Side-chain changes in a minibinder against UPF0102 protein DFR64_0538

A tryptophan lies at one end of a helical stretch of UPF0102 protein DFR64_0538, from Chloroflexota. That helix and nearby loops form the target site for an 83-residue minibinder.

Target sequence: MTENKTLTHNQRLGRWGEEAARQYLLAQGLEIVNSNVRTAYGEIDVLARQGEVLVFCEVKTRRTRTFGHPEVAVTPKKQEHMRNAALDYLQTHNLLDSPWRIDVLAIEKDSQDIKNPVKVTWFQNALSG

Starting binder: MSEILKNLLDLAEKVAEKQGISKQNLERIKAILTITFAFSDISEKEKKKKAKKYTKILKEIAENPEGAKSIEEYIKKMKEVAQ

Modelled complex:
Amino acid sequence: MTENKTLTHNQRLGRWGEEAARQYLLAQGLEIVNSNVRTAYGEIDVLARQGEVLVFCEVKTRRTRTFGHPEVAVTPKKQEHMRNAALDYLQTHNLLDSPWRIDVLAIEKDSQDIKNPVKVTWFQNALSG
Amino acid sequence: MSEILKNLLDLAEKVAEKQGISKQNLERIKAILTITFAFSDISEKEKKKKAKKYTKILKEIAENPEGAKSIEEYIKKMKEVAQ
């Protein structure tokens, strides 16, 4: 759904991060299947495909001016929501037998690296285990 | 879109057509360029440095008779420039 209202700072950062994530996944050779997919259990930020594998990608974007990794920890509650959203999508589209995984893309804007002020960290299969 | 990015995307498309580069690999090249110039938030000085490097790589692809067969090697070089 396209928003028609003025976006807040955090909403603009989030939308920027999602587009950056899509471009990053394309650069890695994945196909983009859909974005911002609403399910009964929440929104899937980016749905991609790597070969036959469906990849449900959560995008975490933030600005930082200090050392450290972006916060990528996902609470048990958030993990449950992400897993249920993926399962709802698979069930609705008759894809439950398809291989799939959940990834997290952590995007840091304004990093300390002057040559690379935007840093992307890709945690593949982030909820397995 | 910046003029640098537009010119590089146009060059990439022409090179891909000339060398028979697959649609998927052209999309990868365009995504790398887009990340560098639209999403990396680098200085104008750094943009000019990276633009020269990308132009050189794209011209090398166009001049290499085996450019399409070597495309993974060139994409790797382009990813290194993005960093």
């Amino acid at each position: 759904m396209t928003e028609n209202k003025t976006l807040t700072h955090n909403q603009r950062l989030g939308r920027w991060g999602e587009e950056a994530a899509r471009q990053y996944l394309l650069a890695q050779g994945l196909e983009i299947v859909n974005s911002n997919v609403r399910t009964a259990y929440g929104e899937i930020d980016v749905l991609a495909r790597q070969g036959e594998v469906l990849v449900f990608c959560e995008v975490k974007t933030r600005r930082t001016r200090t050392f450290g990794h972006p916060e990528v920890a996902v609470t048990p509650k958030k993990q449950e929501h992400m897993r249920n959203a993926a399962l709802d999508y698979l069930q609705t589209h008759n894809l439950l037998d398809s291989p799939w995984r959940i990834d997290v893309l952590a995007i840091e804007k304004d990093s300390q690296d002057i040559k690379n002020p935007v840093k992307v960290t890709w945690f593949q299969n982030a909820l397995s285990g | 879109m910046s003029e640098i990015l537009k010119n590089l995307l146009d060059l990439a498309e022409k090179v891909a057509e000339k060398q028979g580069i697959s649609k998927q690999n052209l999309e990868r090249i365009k995504a790398i360029l887009t990340i560098t110039f639209a999403f990396s938030d680098i200085s104008e000085k750094e943009k000019k440095k990276k633009a020269k490097k990308y132009t050189k790589i794209l011209k090398e692809i166009a001049e290499n008779p085996e450019g399409a067969k070597s495309i993974e090697e060139y994409i790797k070089k382009m990813k290194e420039v993005a960093q």

Every structure, gain and loss described here is a computational estimate, not a measurement. Each design changes the parent sequence, meaning the best binder so far.

Q: Binder Asn25 and Glu63, in helices 2 and 3, make no steady target contact, while loop residue Ser40 grazes target Pro117 and Val118. What do Asn25Asp, Ser40Gly and Glu63Lys do together?

A: Predicted affinity increases, and all three enter the parent sequence. Of the new residues, only Gly40 brushes the target, at Pro117. Elsewhere, binder Arg28 gains a hydrogen bond to the target's Ala27 backbone, and binder Ala31 and Glu46 settle against target Gln23 and Lys115, respectively. No single change can take the credit.

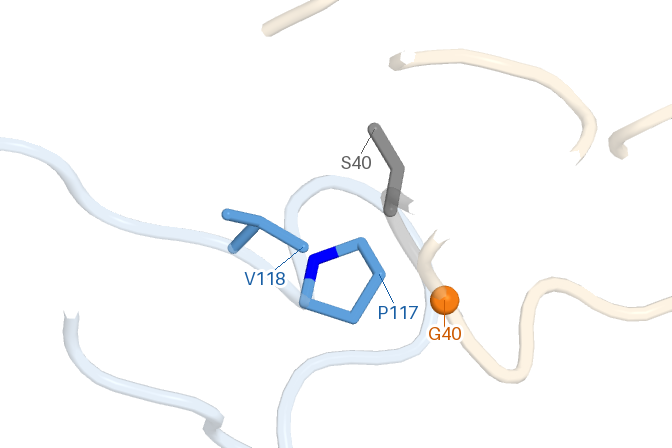
Ser40Gly beside target Pro117 and Val118, with the old side chain gray, the new orange and target residues blue. Each close-up shows one of several predicted models, with close polar atoms joined by dashes; the discussion ignores those that don't recur across predictions.

Q: Binder Ile35, in helix 2, rests against target Gln23 and Tyr24. How does Ile35His fare?

A: Predicted affinity decreases sharply, and no reliable bound arrangement emerges. A polar ring probably suits this spot less than an aliphatic side chain.

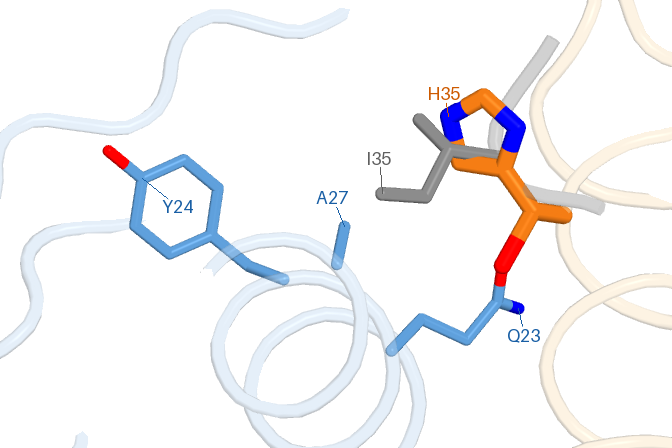
Ile35His with target Gln23, Tyr24 and Ala27.

Q: Binder Glu46, in helix 3, lies against target Lys115. What follows from Glu46Ile?

A: There is a large predicted loss, with the binder's placement uncertain. Removing a negative charge beside the lysine may be responsible.

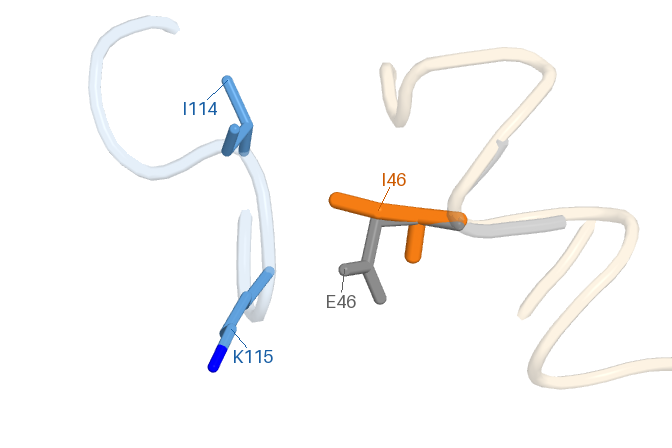
Glu46Ile with target Ile114 and Lys115.

Q: Binder Gly40 just reaches target Pro117. What does Gly40Phe do?

A: It is predicted to diminish binding. Phe40 meets target Val118 and binder Ile32 meets target Ala27, but binder Arg28 and Ala31 lose their respective contacts with target Ala27 and Gln23, including the hydrogen bond. Accommodating the ring may shift helix 2.

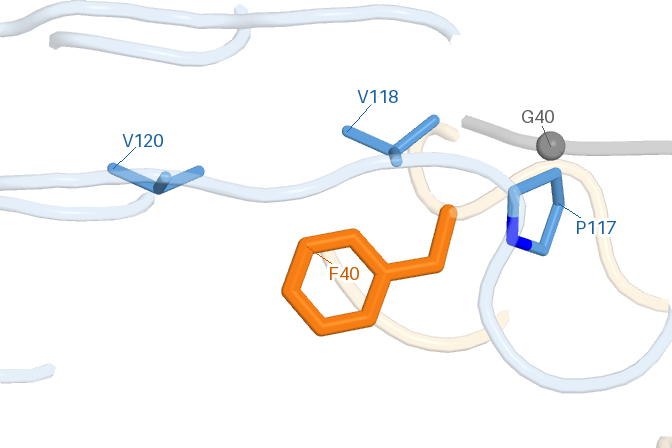
Gly40Phe with target Pro117, Val118 and Val120.

Q: Binder Gln24, in helix 2, hydrogen-bonds to the target's Gly29 backbone, while Gly40 and Glu46 adjoin target Pro117 and Lys115. What about combining Gln24Thr, Gly40Val and Glu46Asp?

A: The design is expected to hurt binding badly and gives no dependable complex. Shorter reach at 24 and 46 or a stiffer loop could contribute.

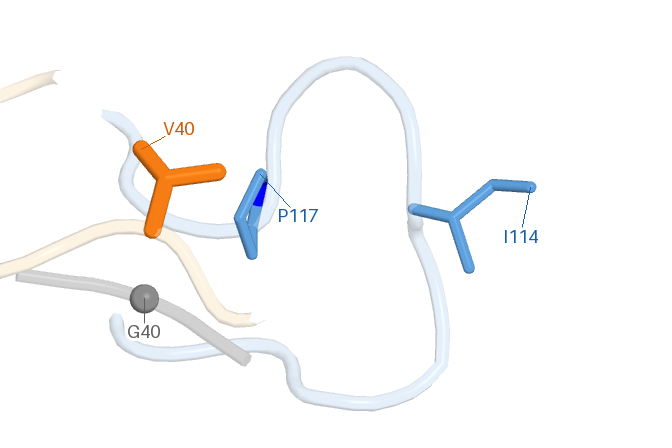
Gly40Val with target Ile114 and Pro117.

Q: Binder Ile35 contacts target Gln23 and Tyr24. Further along helix 2, Phe39 covers target Trp16, Glu19, Ala20 and Gln23, and the binder loop's Ile42 skims target Ile114 and Pro117. How do Ile35Ser, Phe39Tyr and Ile42Met fare together?

A: The predicted loss is large, and the binder cannot be placed with confidence. Adding hydroxyls to a nonpolar face may be costly, though the three effects cannot be separated.

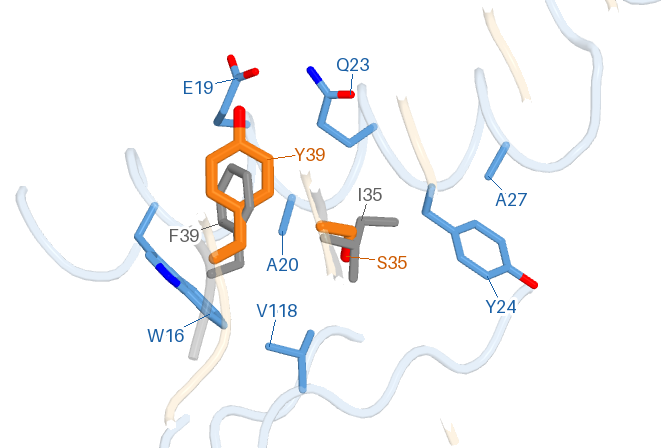
Phe39Tyr and Ile35Ser overlaid on the parent's pose, near target Trp16, Glu19, Ala20, Gln23 and Tyr24.

Q: Asp41, in the binder loop, lightly touches target Lys109, Ser111, Ile114 and Pro117. What does Asp41Gly do?

A: It is predicted to boost binding and joins the parent sequence. Gly41 only brushes target Pro117, binder Arg28 loses its hydrogen bond to target Ala27, and binder Phe39 leaves target Gln23. These contacts do not explain the gain; glycine may let the loop turn more easily.

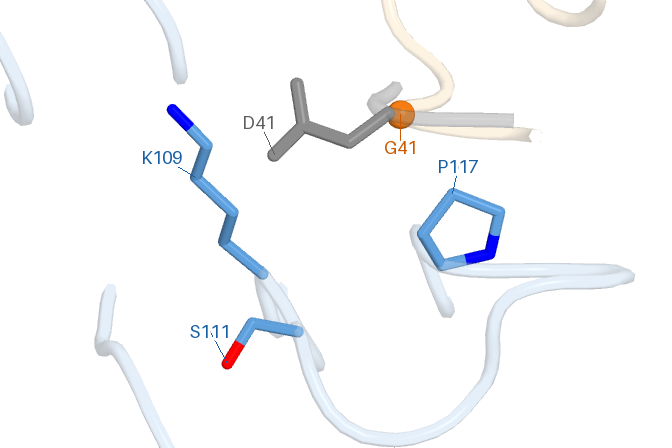
Asp41Gly with target Lys109, Ser111 and Pro117.

Q: Binder Arg28, in helix 2, leans on target Gly29. What happens with Arg28Glu?

A: Predicted affinity decreases steeply, leaving the interface unresolved. Backbone carbonyls at the end of the target helix plausibly favor a positive neighbor over a negative one.

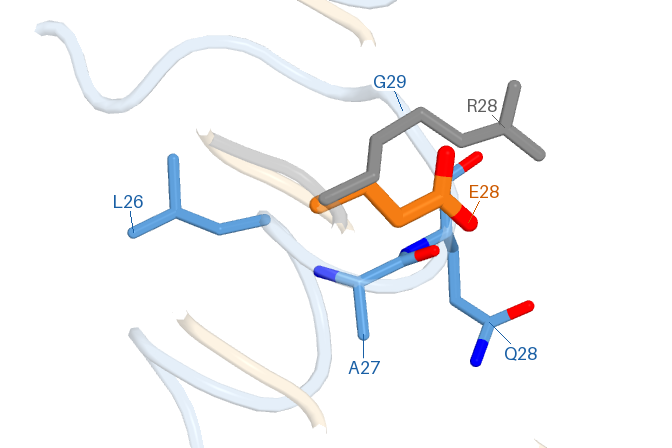
Arg28Glu overlaid on the parent's pose, near target Leu26 through Gly29.

Q: Binder Glu46 now only skims target Ile114 and Lys115. How does Glu46Lys fare?

A: A large predicted loss follows, with no trustworthy placement. The new lysine may repel target Lys115.

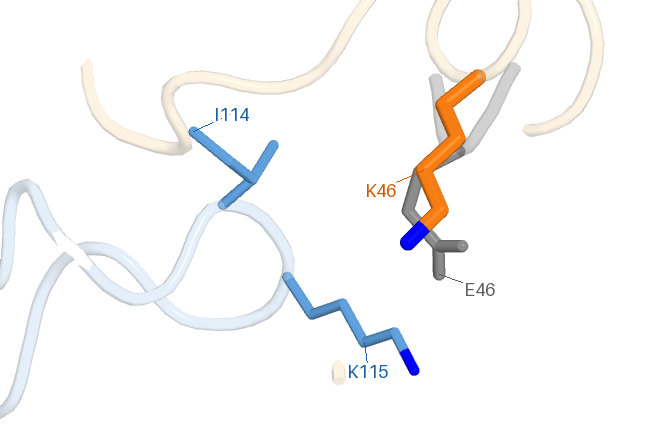
Glu46Lys with target Ile114 and Lys115.

Q: Binder Glu27, in helix 2, has no lasting target contact. What does Glu27Leu do?

A: It is expected to hurt binding greatly. Leu27 also stays clear of the target, while binder Lys79 loses its hydrogen bond to target Gln28. The effect seems indirect, and local contacts do not explain its size.

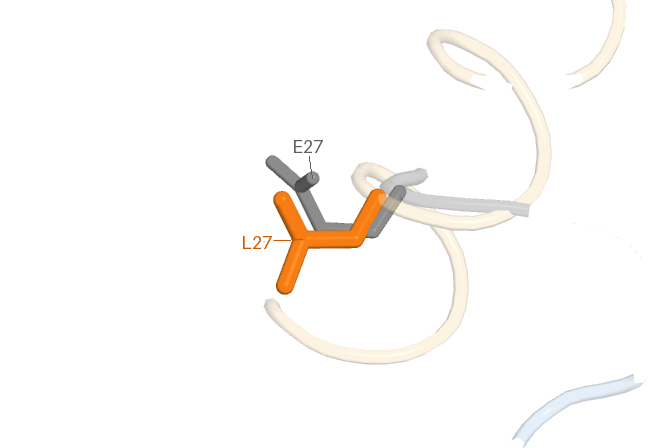
Glu27Leu, with no target residue close enough to draw.

Q: Binder Gln24 hydrogen-bonds to the backbone of target Gly29. What comes of Gln24Leu?

A: Predicted affinity decreases markedly, and the complex becomes uncertain. Leucine's side chain cannot form that bond, which probably matters.

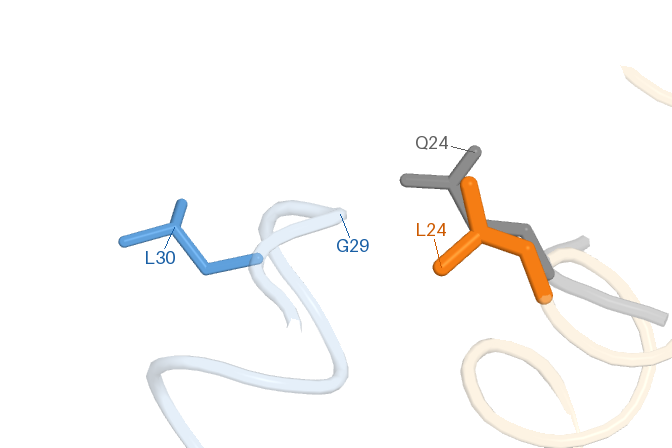
Gln24Leu with target Gly29 and Leu30.

Q: Binder Thr34, in helix 2, sits against target Gln23. What about Thr34Phe?

A: The change is predicted to diminish binding severely, with no clear bound position. The ring may be too bulky here.

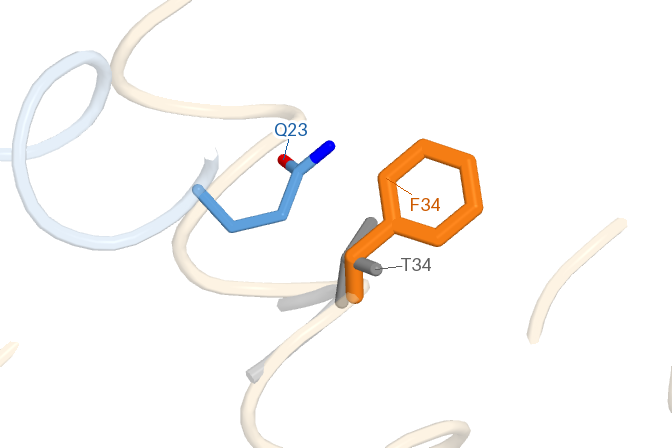
Thr34Phe with target Gln23.

Q: Binder Ala31, in helix 2, contacts target Gln23, Leu26 and Ala27. How does Ala31Gln fare?

A: It brings a large predicted loss and no convincing fit. Glutamine likely holds apart helices that a methyl group allows to meet.

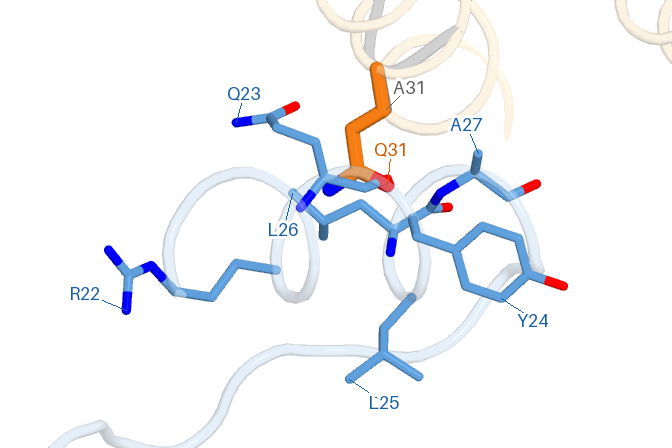
Ala31Gln overlaid on the parent's pose, near target Arg22 through Ala27.

Q: Binder Phe39 lies across target Trp16, Glu19 and Ala20. What does Phe39Trp do?

A: Predicted affinity decreases greatly, and new contacts cannot be assigned reliably. Although still aromatic, the larger indole may overfill the space.

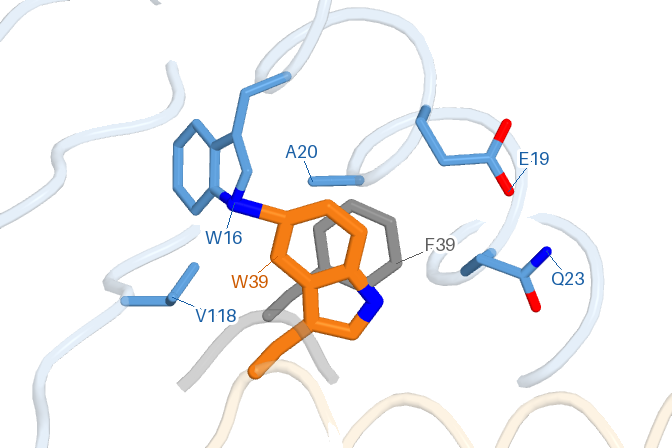
Phe39Trp with target Trp16, Glu19, Ala20, Gln23 and Val118.

Q: Binder Gly40 grazes target Pro117, Lys79 in binder helix 4 hydrogen-bonds to target Gln28, and the backbone of binder Gln83 hydrogen-bonds to target Asn116. What follows from Gly40Ser, Lys79Arg and Gln83Arg?

A: Together they are expected to hurt badly, and the binding geometry is unclear. Reduced loop freedom or disturbed hydrogen bonds could contribute, but no one change can be blamed.

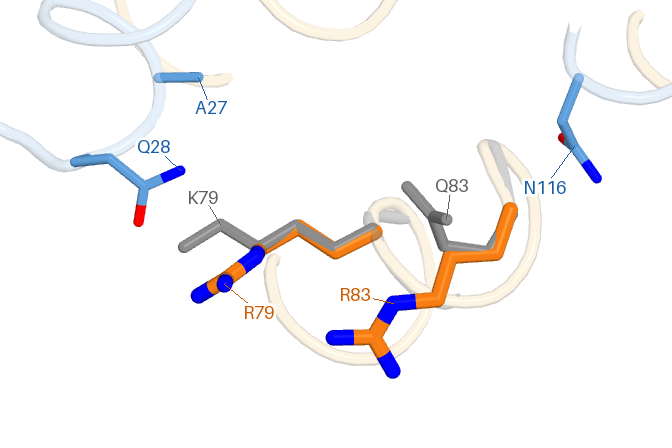
Lys79Arg and Gln83Arg overlaid on the parent's pose, near target Ala27, Gln28 and Asn116.

Q: Binder Gly41 makes glancing contact with target Pro117. What happens with Gly41Tyr?

A: The predicted loss is large, even though Tyr41 rests on target Trp16, Lys109 and Pro117 and hydrogen-bonds to that lysine. Glycine outranks both aspartate and tyrosine, suggesting that backbone freedom matters more here than added contact.

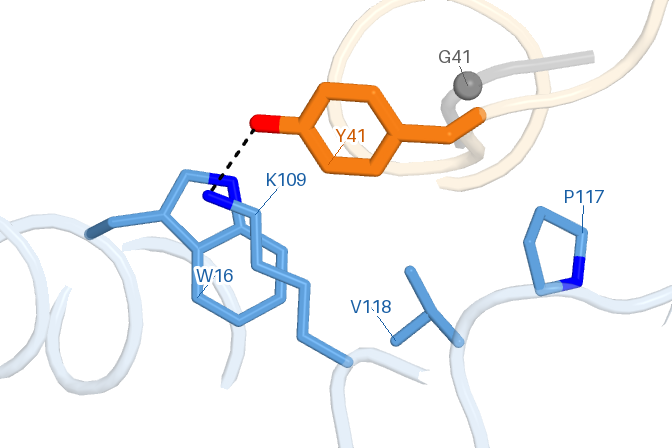
Gly41Tyr with target Trp16, Lys109, Pro117 and Val118.

Q: Binder Glu46 brushes target Ile114 and Lys115. What does Glu46Asp do alone?

A: Predicted affinity decreases, though less than with isoleucine or lysine. Asp46 has no steady target contact, while binder Phe39 picks up target Val118. Keeping the charge probably softens the cost of shorter reach.

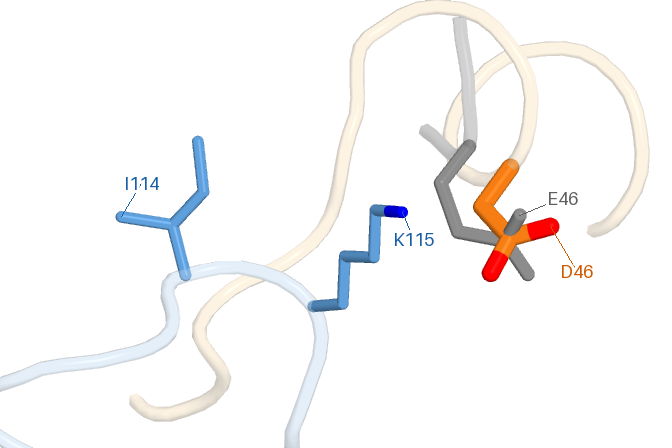
Glu46Asp with target Ile114 and Lys115.

Q: Binder Ile35 rests against target Gln23 and Tyr24. How does Ile35Leu fare?

A: It brings a large predicted gain and is kept. Leu35 retains both contacts and adds target Ala20. Nonpolar, unlike histidine, and branched further out than isoleucine, it probably fits this surface more closely.

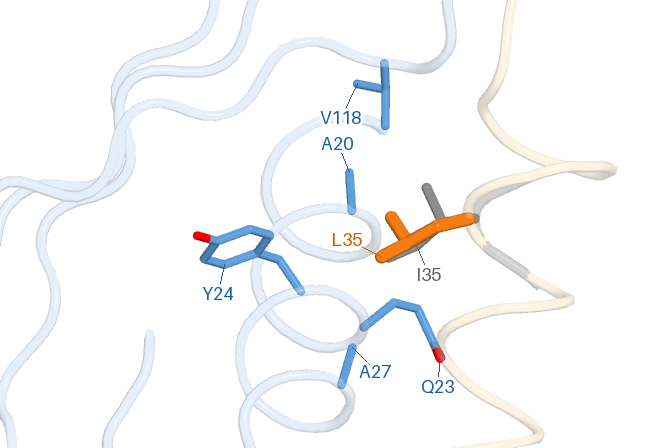
Ile35Leu with target Ala20, Gln23, Tyr24, Ala27 and Val118.

The best design overall carries Asn25Asp, Ile35Leu, Ser40Gly, Asp41Gly and Glu63Lys. Its interface is confidently modelled, and its predicted binding is far better than that of the starting binder.

Final binder: MSEILKNLLDLAEKVAEKQGISKQDLERIKAILTLTFAFGGISEKEKKKKAKKYTKILKEIAKNPEGAKSIEEYIKKMKEVAQ

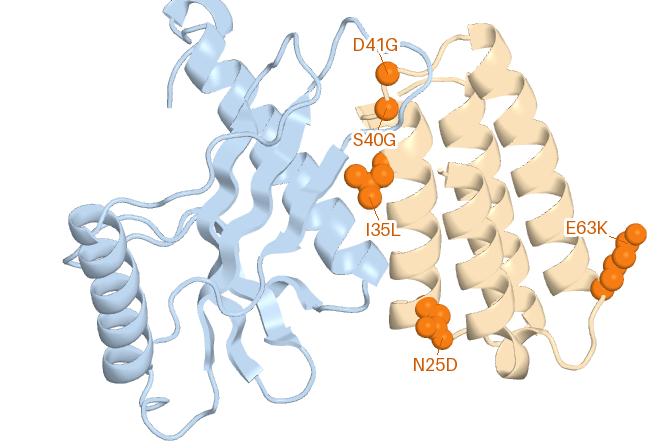
The final complex, with the target pale blue, the binder pale orange and side chains that differ from the start as orange spheres.

The predictions favor an interface carried by binder helix 2. Its nonpolar core is leucine at 35, against target Ala20, Gln23 and Tyr24, and phenylalanine at 39, against target Trp16, Glu19 and Ala20. Small side chains, alanine at 31 and threonine at 34, suit the close approach around target Gln23. Beside target Gly29, the preference is for a hydrogen-bonding glutamine at 24 and arginine at 28.

Around this core, the predictions favor glycines at binder positions 40 and 41, glutamate at 46 near target Lys115, and keeping binder Glu27 despite its lack of contact. They disfavor extra bulk at 31, 34 and 39, a polar ring at 35, leucine at 24, reversed charges at 28 and 46, and aromatic residues at 40 and 41, even when these add contacts.